The starting design was a 70-residue minibinder of three helices, lying against a patch of strands and loops on its target, a MaoC-like domain-containing protein from Clupeocephala (possibly just one domain of it). Nothing was tested at the bench, so every structure and every effect on binding here is a model's prediction.

Target sequence: MSFLWRSIINKPRLCLSSITTALPSCRLLHVGQQASITKAFSTRDVELFAELTGDNNPLHLDPDYARTTSFEAPIVHGVLINGLISAVLGTRMPGHGCVFLYQEIRFPAPLYVGEEVLAEAEIRKIKMSFAFIAVKCSVKDKVVMEGEVMVMMPEEQQQQKS

Starting design: GPPITWEQFQDEVFSEAGVARYERLYQARLAAARARSGDKSAAADLRHRFLARYETMQEHLDEFEARRRQ

Predicted complex (target, then binder):
Amino acid sequence: MSFLWRSIINKPRLCLSSITTALPSCRLLHVGQQASITKAFSTRDVELFAELTGDNNPLHLDPDYARTTSFEAPIVHGVLINGLISAVLGTRMPGHGCVFLYQEIRFPAPLYVGEEVLAEAEIRKIKMSFAFIAVKCSVKDKVVMEGEVMVMMPEEQQQQKS
Amino acid sequence: GPPITWEQFQDEVFSEAGVARYERLYQARLAAARARSGDKSAAADLRHRFLARYETMQEHLDEFEARRRQ
């Protein structure tokens, strides 16, 4: 029984004066629009992530430890895989300025260090300033992460005065 | 009652009644933000609208999580 918690987002004060610029348009988004990235996470990538976050679980870092588990070899942190989806959404589609509001994801199979993963995103719905985006990460036919993300987009900077 | 699903949440929030509720809450938050603000610039108003949309949807998501857990 795996319970995917969506963290209740604390409401930090968003300081628009320090990050607000003339926001580029998010471009016109449409249902069915797709974007993707490929990557192979190296041992060094996983070690760097562990240093950065403090998640030094030996399942990801120690081949001898991992050998004793049902995975048999070190696996990439699930949240690091999700970081690749964050890169797709934040830099490609919908692109700059989108804000994650909610996600529900699962990890049906492990991603091993060195495997080339394809991270894909597809817009399934657009309502008001919100987009619902199906996400999937896979190694060929093996799905290592899948789910849905809800994002909010800023208003376009090129709105016409009438 | 039973926990609602993510799809049921979406159907509720973006139903005709749900959109009307969202808009009412959004407009109330926006009006309050404008009333508190001494800065009437277009940039300030963009921030007010952004934050009002963000906070209104966060309120809906908080309600969803509460109902999901029951």
């Amino acid at each position: 029984m795996s319970f995917l918690w969506r963290s209740i987002i604390n409401k930090p004060r968003l300081c628009l004066s320090s990050i607000t610029t003339a926001l580029p348009s998010c471009r016109l988004l449409h249902v069915g629009q797709q974007a993707s990235i490929t990557k192979a996470f190296s041992t060094r990538d996983v070690e760097l992530f562990a240093e950065l976050t403090g998640d030094n679980n030996p399942l990801h870092l120690d081949p001898d430890y991992a050998r004793t588990t049902s995975f048999e070899a070190p696996i990439v942190h699930g949240v690091l895989i999700n970081g690749l989806i964050s890169a797709v959404l934040g830099t490609r589609m919908p692109g700059h300025g989108c804000v994650f509001l909610y996600q529900e994801i699962r990890f049906p199979a492990p991603l091993y260090v060195g495997e080339e993963v394809l991270a894909e995103a597809e817009i399934r719905k657009i309502k008001m300033s919100f987009a619902f985006i199906a996400v999937k990460c896979s190694v060929k036919d093996k799905v290592v992460m899948e789910g849905e993300v809800m994002v909010m987009m800023p208003e376009e900077q090129q709105q016409q005065k009438s | 009652g039973p926990p609602i699903t993510w799809e049921q949440f979406q159907d509720e929030v973006f139903s005709e009644a749900g959109v009307a509720r969202y808009e009412r809450l959004y407009q109330a938050r926006l009006a309050a933000a404008r009333a508190r603000s001494g800065d009437k610039s277009a940039a300030a108003d963009l921030r007010h609208r952004f934050l009002a949309r963000y906070e209104t949807m966060q309120e809906h998501l908080d309600e969803f999580e509460a109902r999901r857990r029951q």

On the binder's first helix, Trp6, Gln10 and Phe14 lay around the target's Phe132, while Val19 and Tyr22 on the second met the target's Met128. The third helix set Phe50, Tyr54, Met57 and Leu61 along a nonpolar stretch that included the target's Val99, Leu101 and Met152. At the edges, the binder's Arg49 and Arg53 paired with Glu155, and its Arg68 with Glu104. Each candidate was built from, and compared with, the best design so far, called the reference. Substituted positions are always the binder's.

The first candidate changed Gln10 to Trp, and the predicted result was a gain in binding over the starting design. The glutamine had hydrogen-bonded to the target's Lys125 and Glu148 and rested on Phe132. The indole spread across Lys125, Ile126, Lys127, Phe130, Ala131, Phe132 and Met150. Burying this broad surface probably outweighed the lost hydrogen bonds, although the pose also shifted, giving the binder's Gln58 a hydrogen bond to the target's Leu101 backbone and costing some contacts with Phe132 and Tyr102. This candidate became the reference.

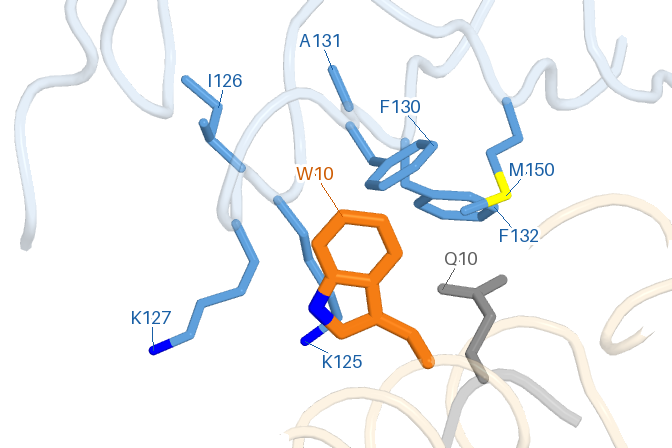
Gln10 to Trp near Lys125, Phe130, Phe132 and Met150, with the old side chain gray, the new one orange and the target's residues blue. Here and below, any dashes link polar atoms that lie close in one sampled model; some don't hold up in repeat predictions, and the text doesn't count them.

Given Trp6 to Val, Arg49 to Lys and Arg68 to Asn together, the binder was expected to bind far worse, and no reliable pose emerged. Trp6 had covered the target's Tyr102, Phe132, Glu148 and Met150, an area valine is too small to fill. The arginines had formed salt bridges with Glu155 and Glu104, which lysine might preserve but neutral asparagine could not. The blame could not be divided among the three.

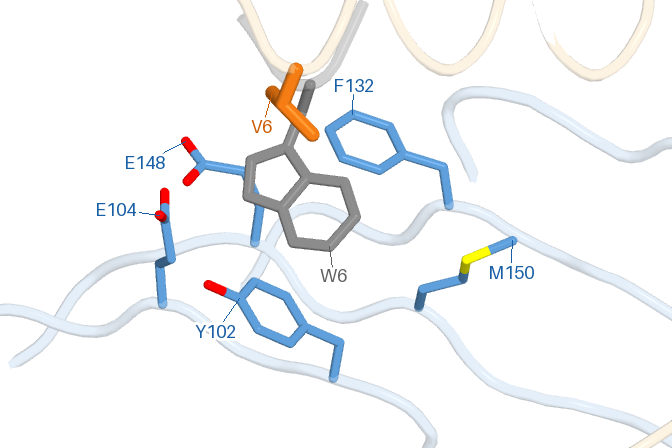
Trp6 to Val, laid onto the earlier pose, near the target's Tyr102, Phe132 and Met150.

In the computed comparison, Glu7 to Arg weakened binding. The glutamate had lain against the target's Lys125, whereas the arginine formed a salt bridge with Glu148, and the binder's Val19 picked up contact with Met128. A positive charge near Lys125 may have cost more than the new pairing returned. Glu7 stayed.

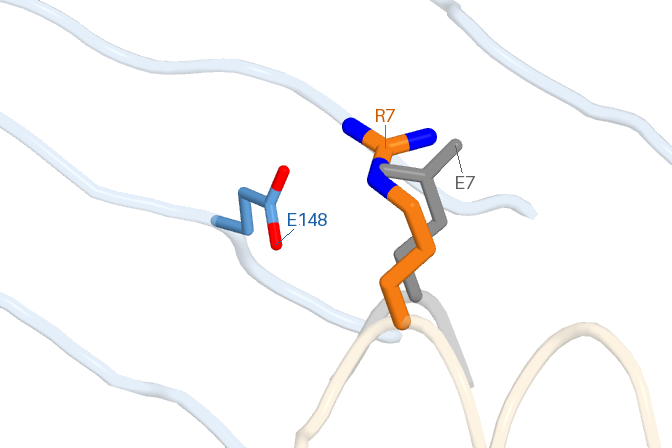
Glu7 to Arg beside the target's Glu148, with the old binder laid onto the new pose.

With Met57 to Trp installed, the design was predicted to be a far inferior binder. Met57 had nestled against the target's Leu101 and Phe130. The variant could not be placed with confidence, but a rigid indole plausibly did not fit where a slim, flexible chain had.

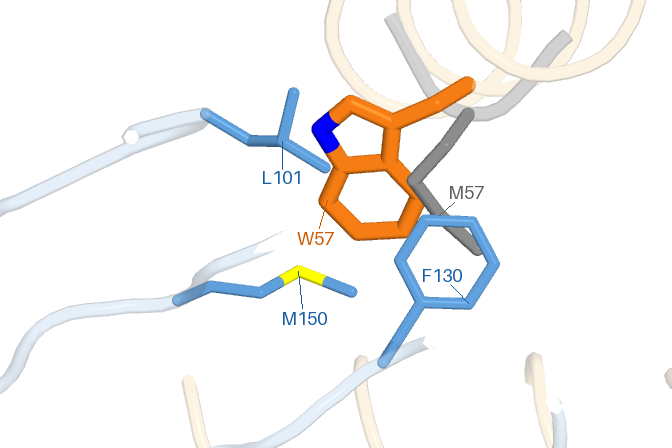
Met57 to Trp near the target's Leu101, Phe130 and Met150.

When it came to Trp6 to Phe, predicted binding got better. The smaller ring kept the contacts with the target's Tyr102, Phe132, Glu148 and Met150 and added Glu104 and Val149, suggesting that it seated more snugly on the strands. The binder's Phe64 regained Tyr102, while its Tyr54 left Val99, and its Arg53 and Gln58 lost hydrogen bonds to the target's backbone. Phe6 joined Trp10 in the reference.

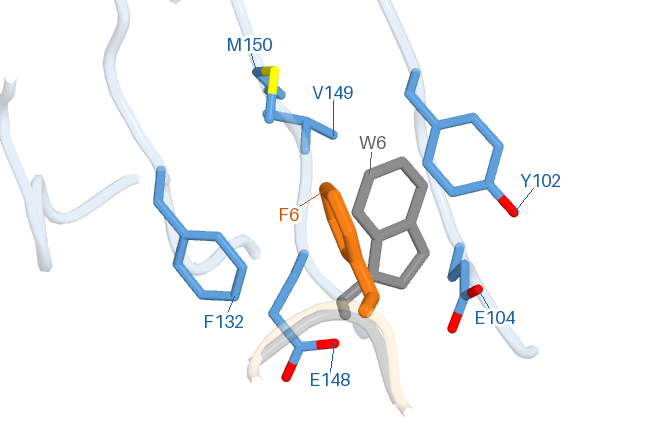
Trp6 to Phe near the target's Tyr102, Glu104, Phe132 and Val149, with the old binder laid onto the new pose.

The modelled outcome of Met57 to Glu was a greatly destabilized complex, with no dependable pose. Methionine had sat among the target's Leu101, Phe130 and Met150, where a carboxylate would give up its water and find no partner. Taken with the tryptophan result, this suggested a site that needs both nonpolar character and modest bulk.

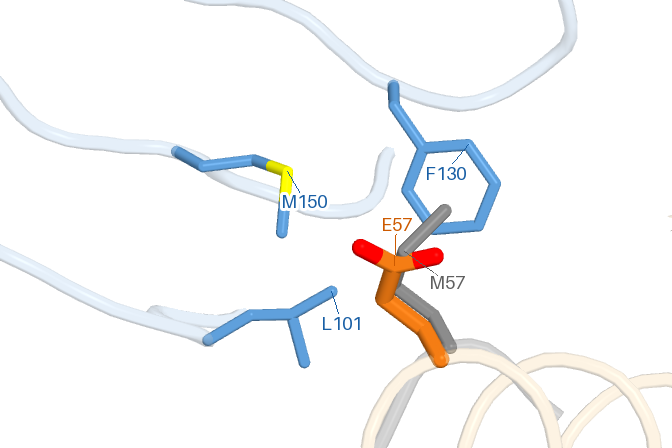
Met57 to Glu near the target's Leu101, Phe130 and Met150.

The next candidate combined Glu23 to Arg, Tyr26 to Phe and Ala66 to Arg, and showed a computed gain over the reference. Position 23 lay against the target's Met128 both before and after, and the other two made no lasting contact with the target. The binder's Arg53 recovered its hydrogen bond to the Met153 backbone. These contacts did not reveal which substitution mattered, and all three were carried forward.

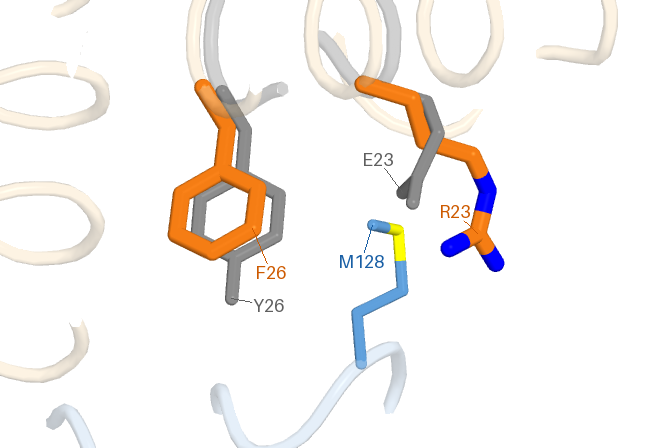
Glu23 to Arg and Tyr26 to Phe, shown with the target's Met128.

With Glu7 changed to Asn, the binder was judged likely to bind much worse, and the model could not settle on a pose. In the reference, Glu7 now formed a salt bridge with the target's Lys125 and lay against both that residue and Phe132. Asparagine is shorter and uncharged, so it probably could not fill either role.

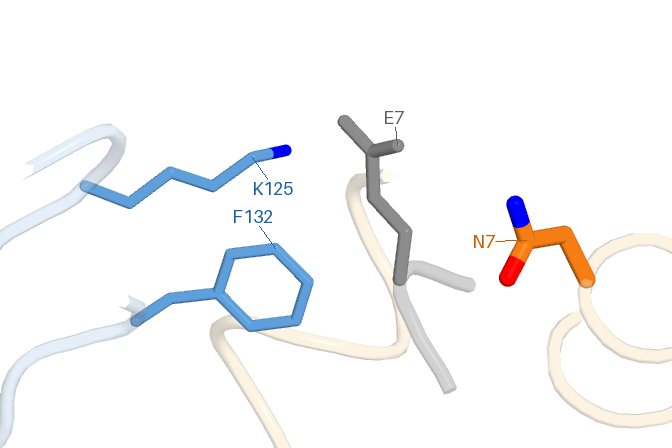
Glu7 to Asn, laid onto the earlier pose, near the target's Lys125 and Phe132.

Gln58 to Ile was predicted to weaken binding sharply, leaving the pose uncertain. Gln58 only grazed the target's Leu101 in the reference, too little to explain such a loss. It had hydrogen-bonded to that residue's backbone in an earlier design, however, and an isoleucine side chain cannot do so.

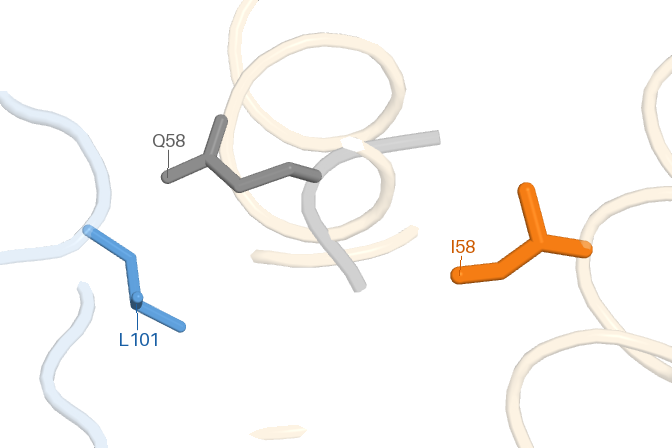
Gln58 to Ile, laid onto the earlier pose, near the target's Leu101.

Carrying Glu7 to Asp, the design was modelled as a much poorer binder, without a trustworthy pose. Aspartate keeps the charge but is one carbon shorter, and may have been unable to reach the target's Lys125 and Phe132. Across the arginine, asparagine and aspartate variants, the position appeared to need length and negative charge together.

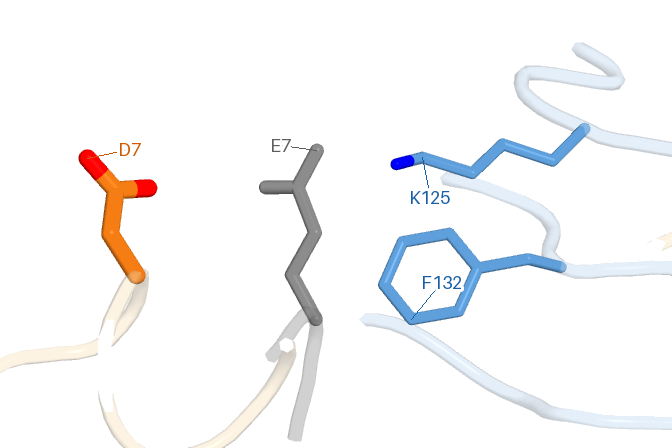
Glu7 to Asp, laid onto the earlier pose, near the target's Lys125 and Phe132.

As for Phe14 to Val, Arg23 to Phe and Leu61 to Ser, made together, predicted binding got far worse and no clear pose was found. Phe14 had covered the target's Lys127, Met128, Phe130 and Met150, Arg23 had touched Met128, and Leu61 had rested on Leu101 and Tyr102. Shrinking two nonpolar side chains probably left gaps, though no substitution could be singled out.

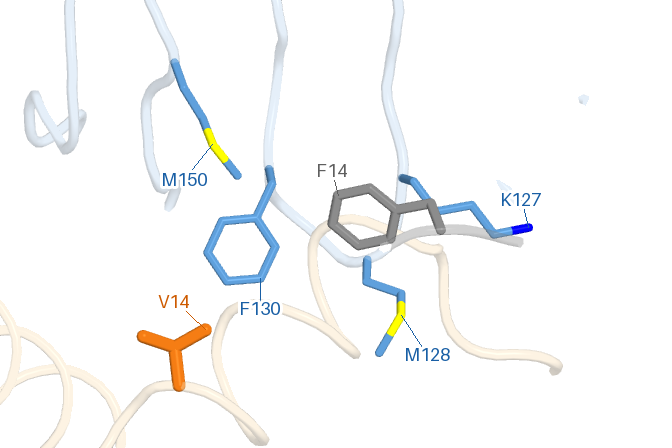
Phe14 to Val, laid onto the earlier pose, near the target's Lys127, Met128, Phe130 and Met150.

The computed effect of Arg53 to Lys was to destabilize the complex severely, with no credible pose remaining. Arg53 had hydrogen-bonded to the backbone of the target's Ser129 and Met153 while lying along Met152 and Glu155. Lysine has the same charge, but probably could not bridge the two loops as the longer arginine did with its forked guanidinium group.

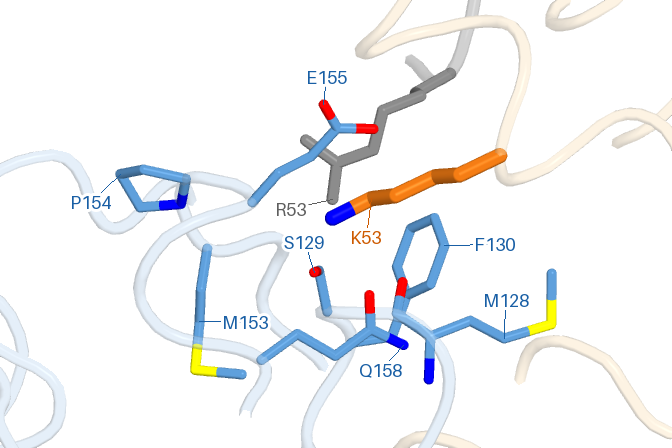
Arg53 to Lys, laid onto the earlier pose, near the target's Ser129, Met153 and Glu155.

Another candidate brought together Val13 to Leu, Val19 to Met and Arg23 to Glu, for a large predicted loss against the reference. Leu13 just brushed the target's Met150, where valine had made no stable contact. Met19 lay on Lys127, whereas Val19 had lain on Met128, and Glu23 kept only a faint touch on Met128. A looser hold on that loop residue may have contributed, but the effects were mixed together.

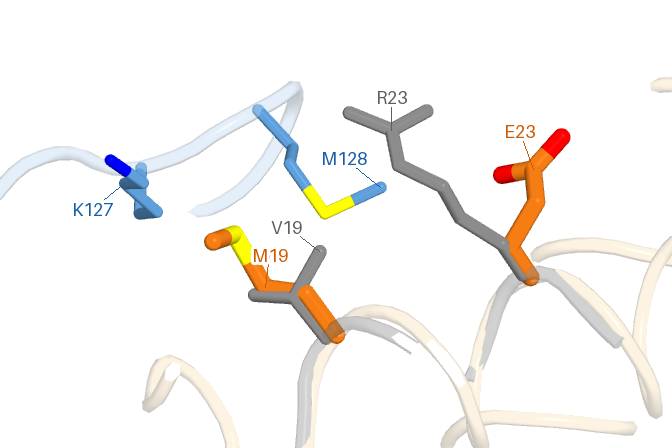
Val19 to Met and Arg23 to Glu near the target's Lys127 and Met128.

Given Arg23 to Glu alone, the binder was expected to bind worse. Both side chains rested on the target's Met128, but the binder's Arg53 lost its hydrogen bond to the Met153 backbone. This reversal supported crediting Arg23 with at least part of the earlier three-way gain, perhaps through an indirect effect on Arg53. The drop was smaller than in the preceding candidate, suggesting that Leu13, Met19 or both had done further harm there.

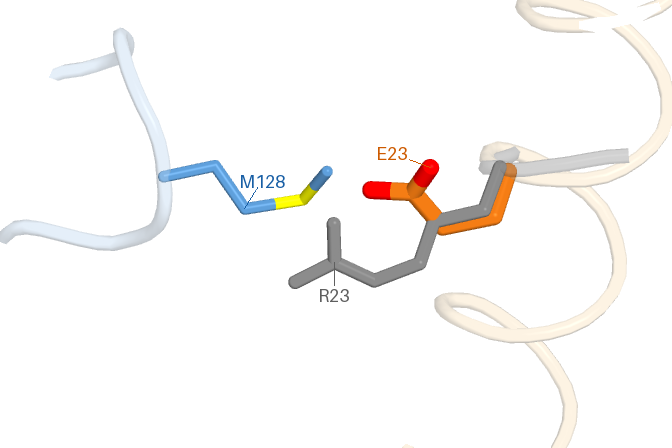
Arg23 to Glu beside the target's Met128.

Phe6 to His, Arg53 to Phe and Tyr54 to Val were jointly predicted to weaken binding greatly, and the pose was left in doubt. The candidate put a more polar ring on the patch around the target's Phe132 and Met150, removed the side chain that hydrogen-bonded to Ser129 and Met153, and shrank the one covering Leu101 and Met152. Any of these could have been costly.

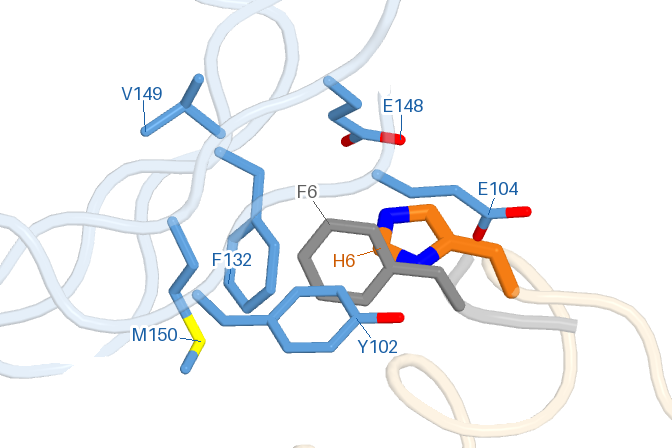
Phe6 to His near the target's Tyr102, Phe132, Val149 and Met150.

With Leu61 to Val in place, the model indicated a far inferior binder. Leucine had spanned the target's Leu101 and Tyr102, but valine reached only Tyr102. The pose shifted, and although the binder's Arg53 gained a hydrogen bond to Ser129, its Trp10 left Ile126 and its Phe64 and Glu65 stopped packing against Tyr102. Leucine's extra reach seemed to help seat the whole binder.

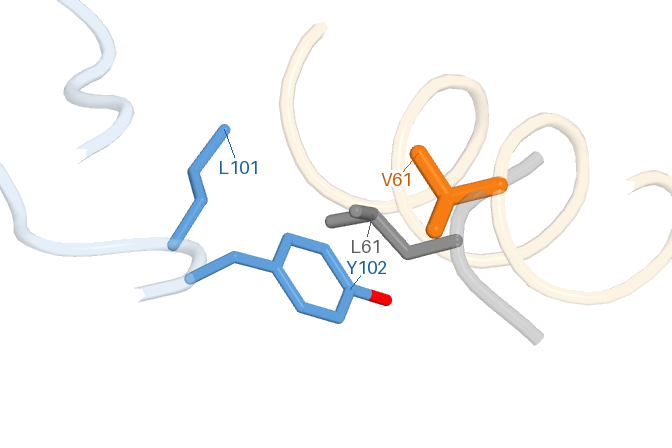
Leu61 to Val near the target's Leu101 and Tyr102.

For Glu65 to Arg, predicted binding improved. Glutamate had both hydrogen-bonded to the target's Tyr102 and lain against it, and arginine kept only the packing. The contacts alone did not explain the gain, though arginine can lie favorably on an aromatic ring, and its charge may suit the target's nearby Glu104. This candidate became the reference.

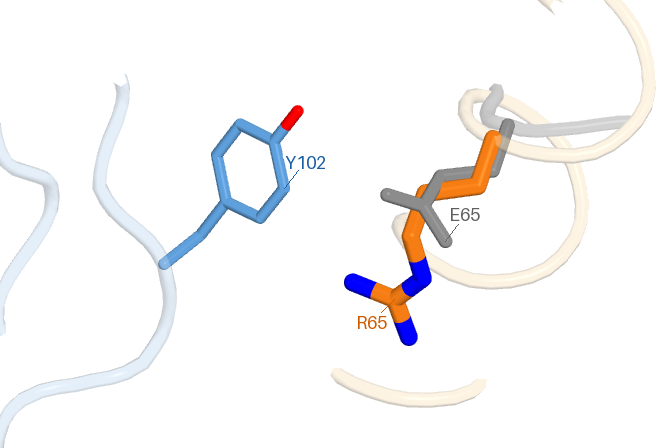
Glu65 to Arg beside the target's Tyr102.

That last reference was the best design overall, with a confidently modelled interface and far better predicted binding than the start. It carried Trp6 to Phe, Gln10 to Trp, Glu23 to Arg, Tyr26 to Phe, Glu65 to Arg and Ala66 to Arg.

Final design: GPPITFEQFWDEVFSEAGVARYRRLFQARLAAARARSGDKSAAADLRHRFLARYETMQEHLDEFRRRRRQ

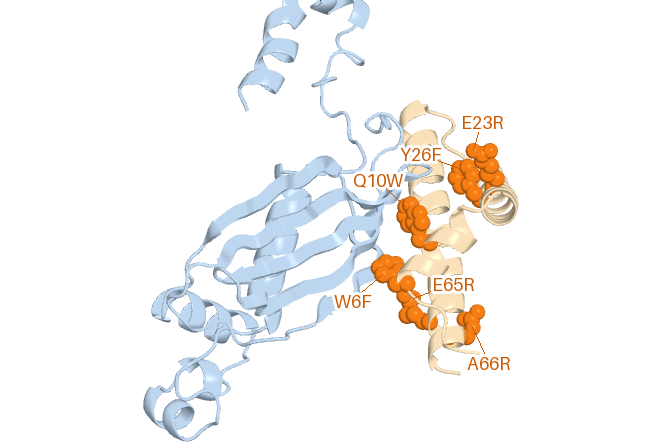
The final complex, with the target pale blue, the binder pale orange and the side chains that differ from the start as orange spheres.

For this target, the predictions favored aromatic rings on the binder's first helix, with Phe6, Trp10 and Phe14 covering the surface around the target's Phe130, Phe132 and Met150. On the third helix they favored a flexible, nonpolar Met57 and a full-length Leu61 over the target's Leu101, with Phe50 and Tyr54 continuing the nonpolar face, although those two were never varied alone. Around this core, the binder did best with Glu7 reaching Lys125, Arg53 bridging the Ser129 and Met153 backbones, Gln58 beside Leu101, Arg23 on Met128 and Arg65 on Tyr102. The predictions argued against extra bulk or negative charge at position 57, isoleucine at 58, and shorter stand-ins at 7, 53 and 61, even ones that kept the same charge or nonpolar character.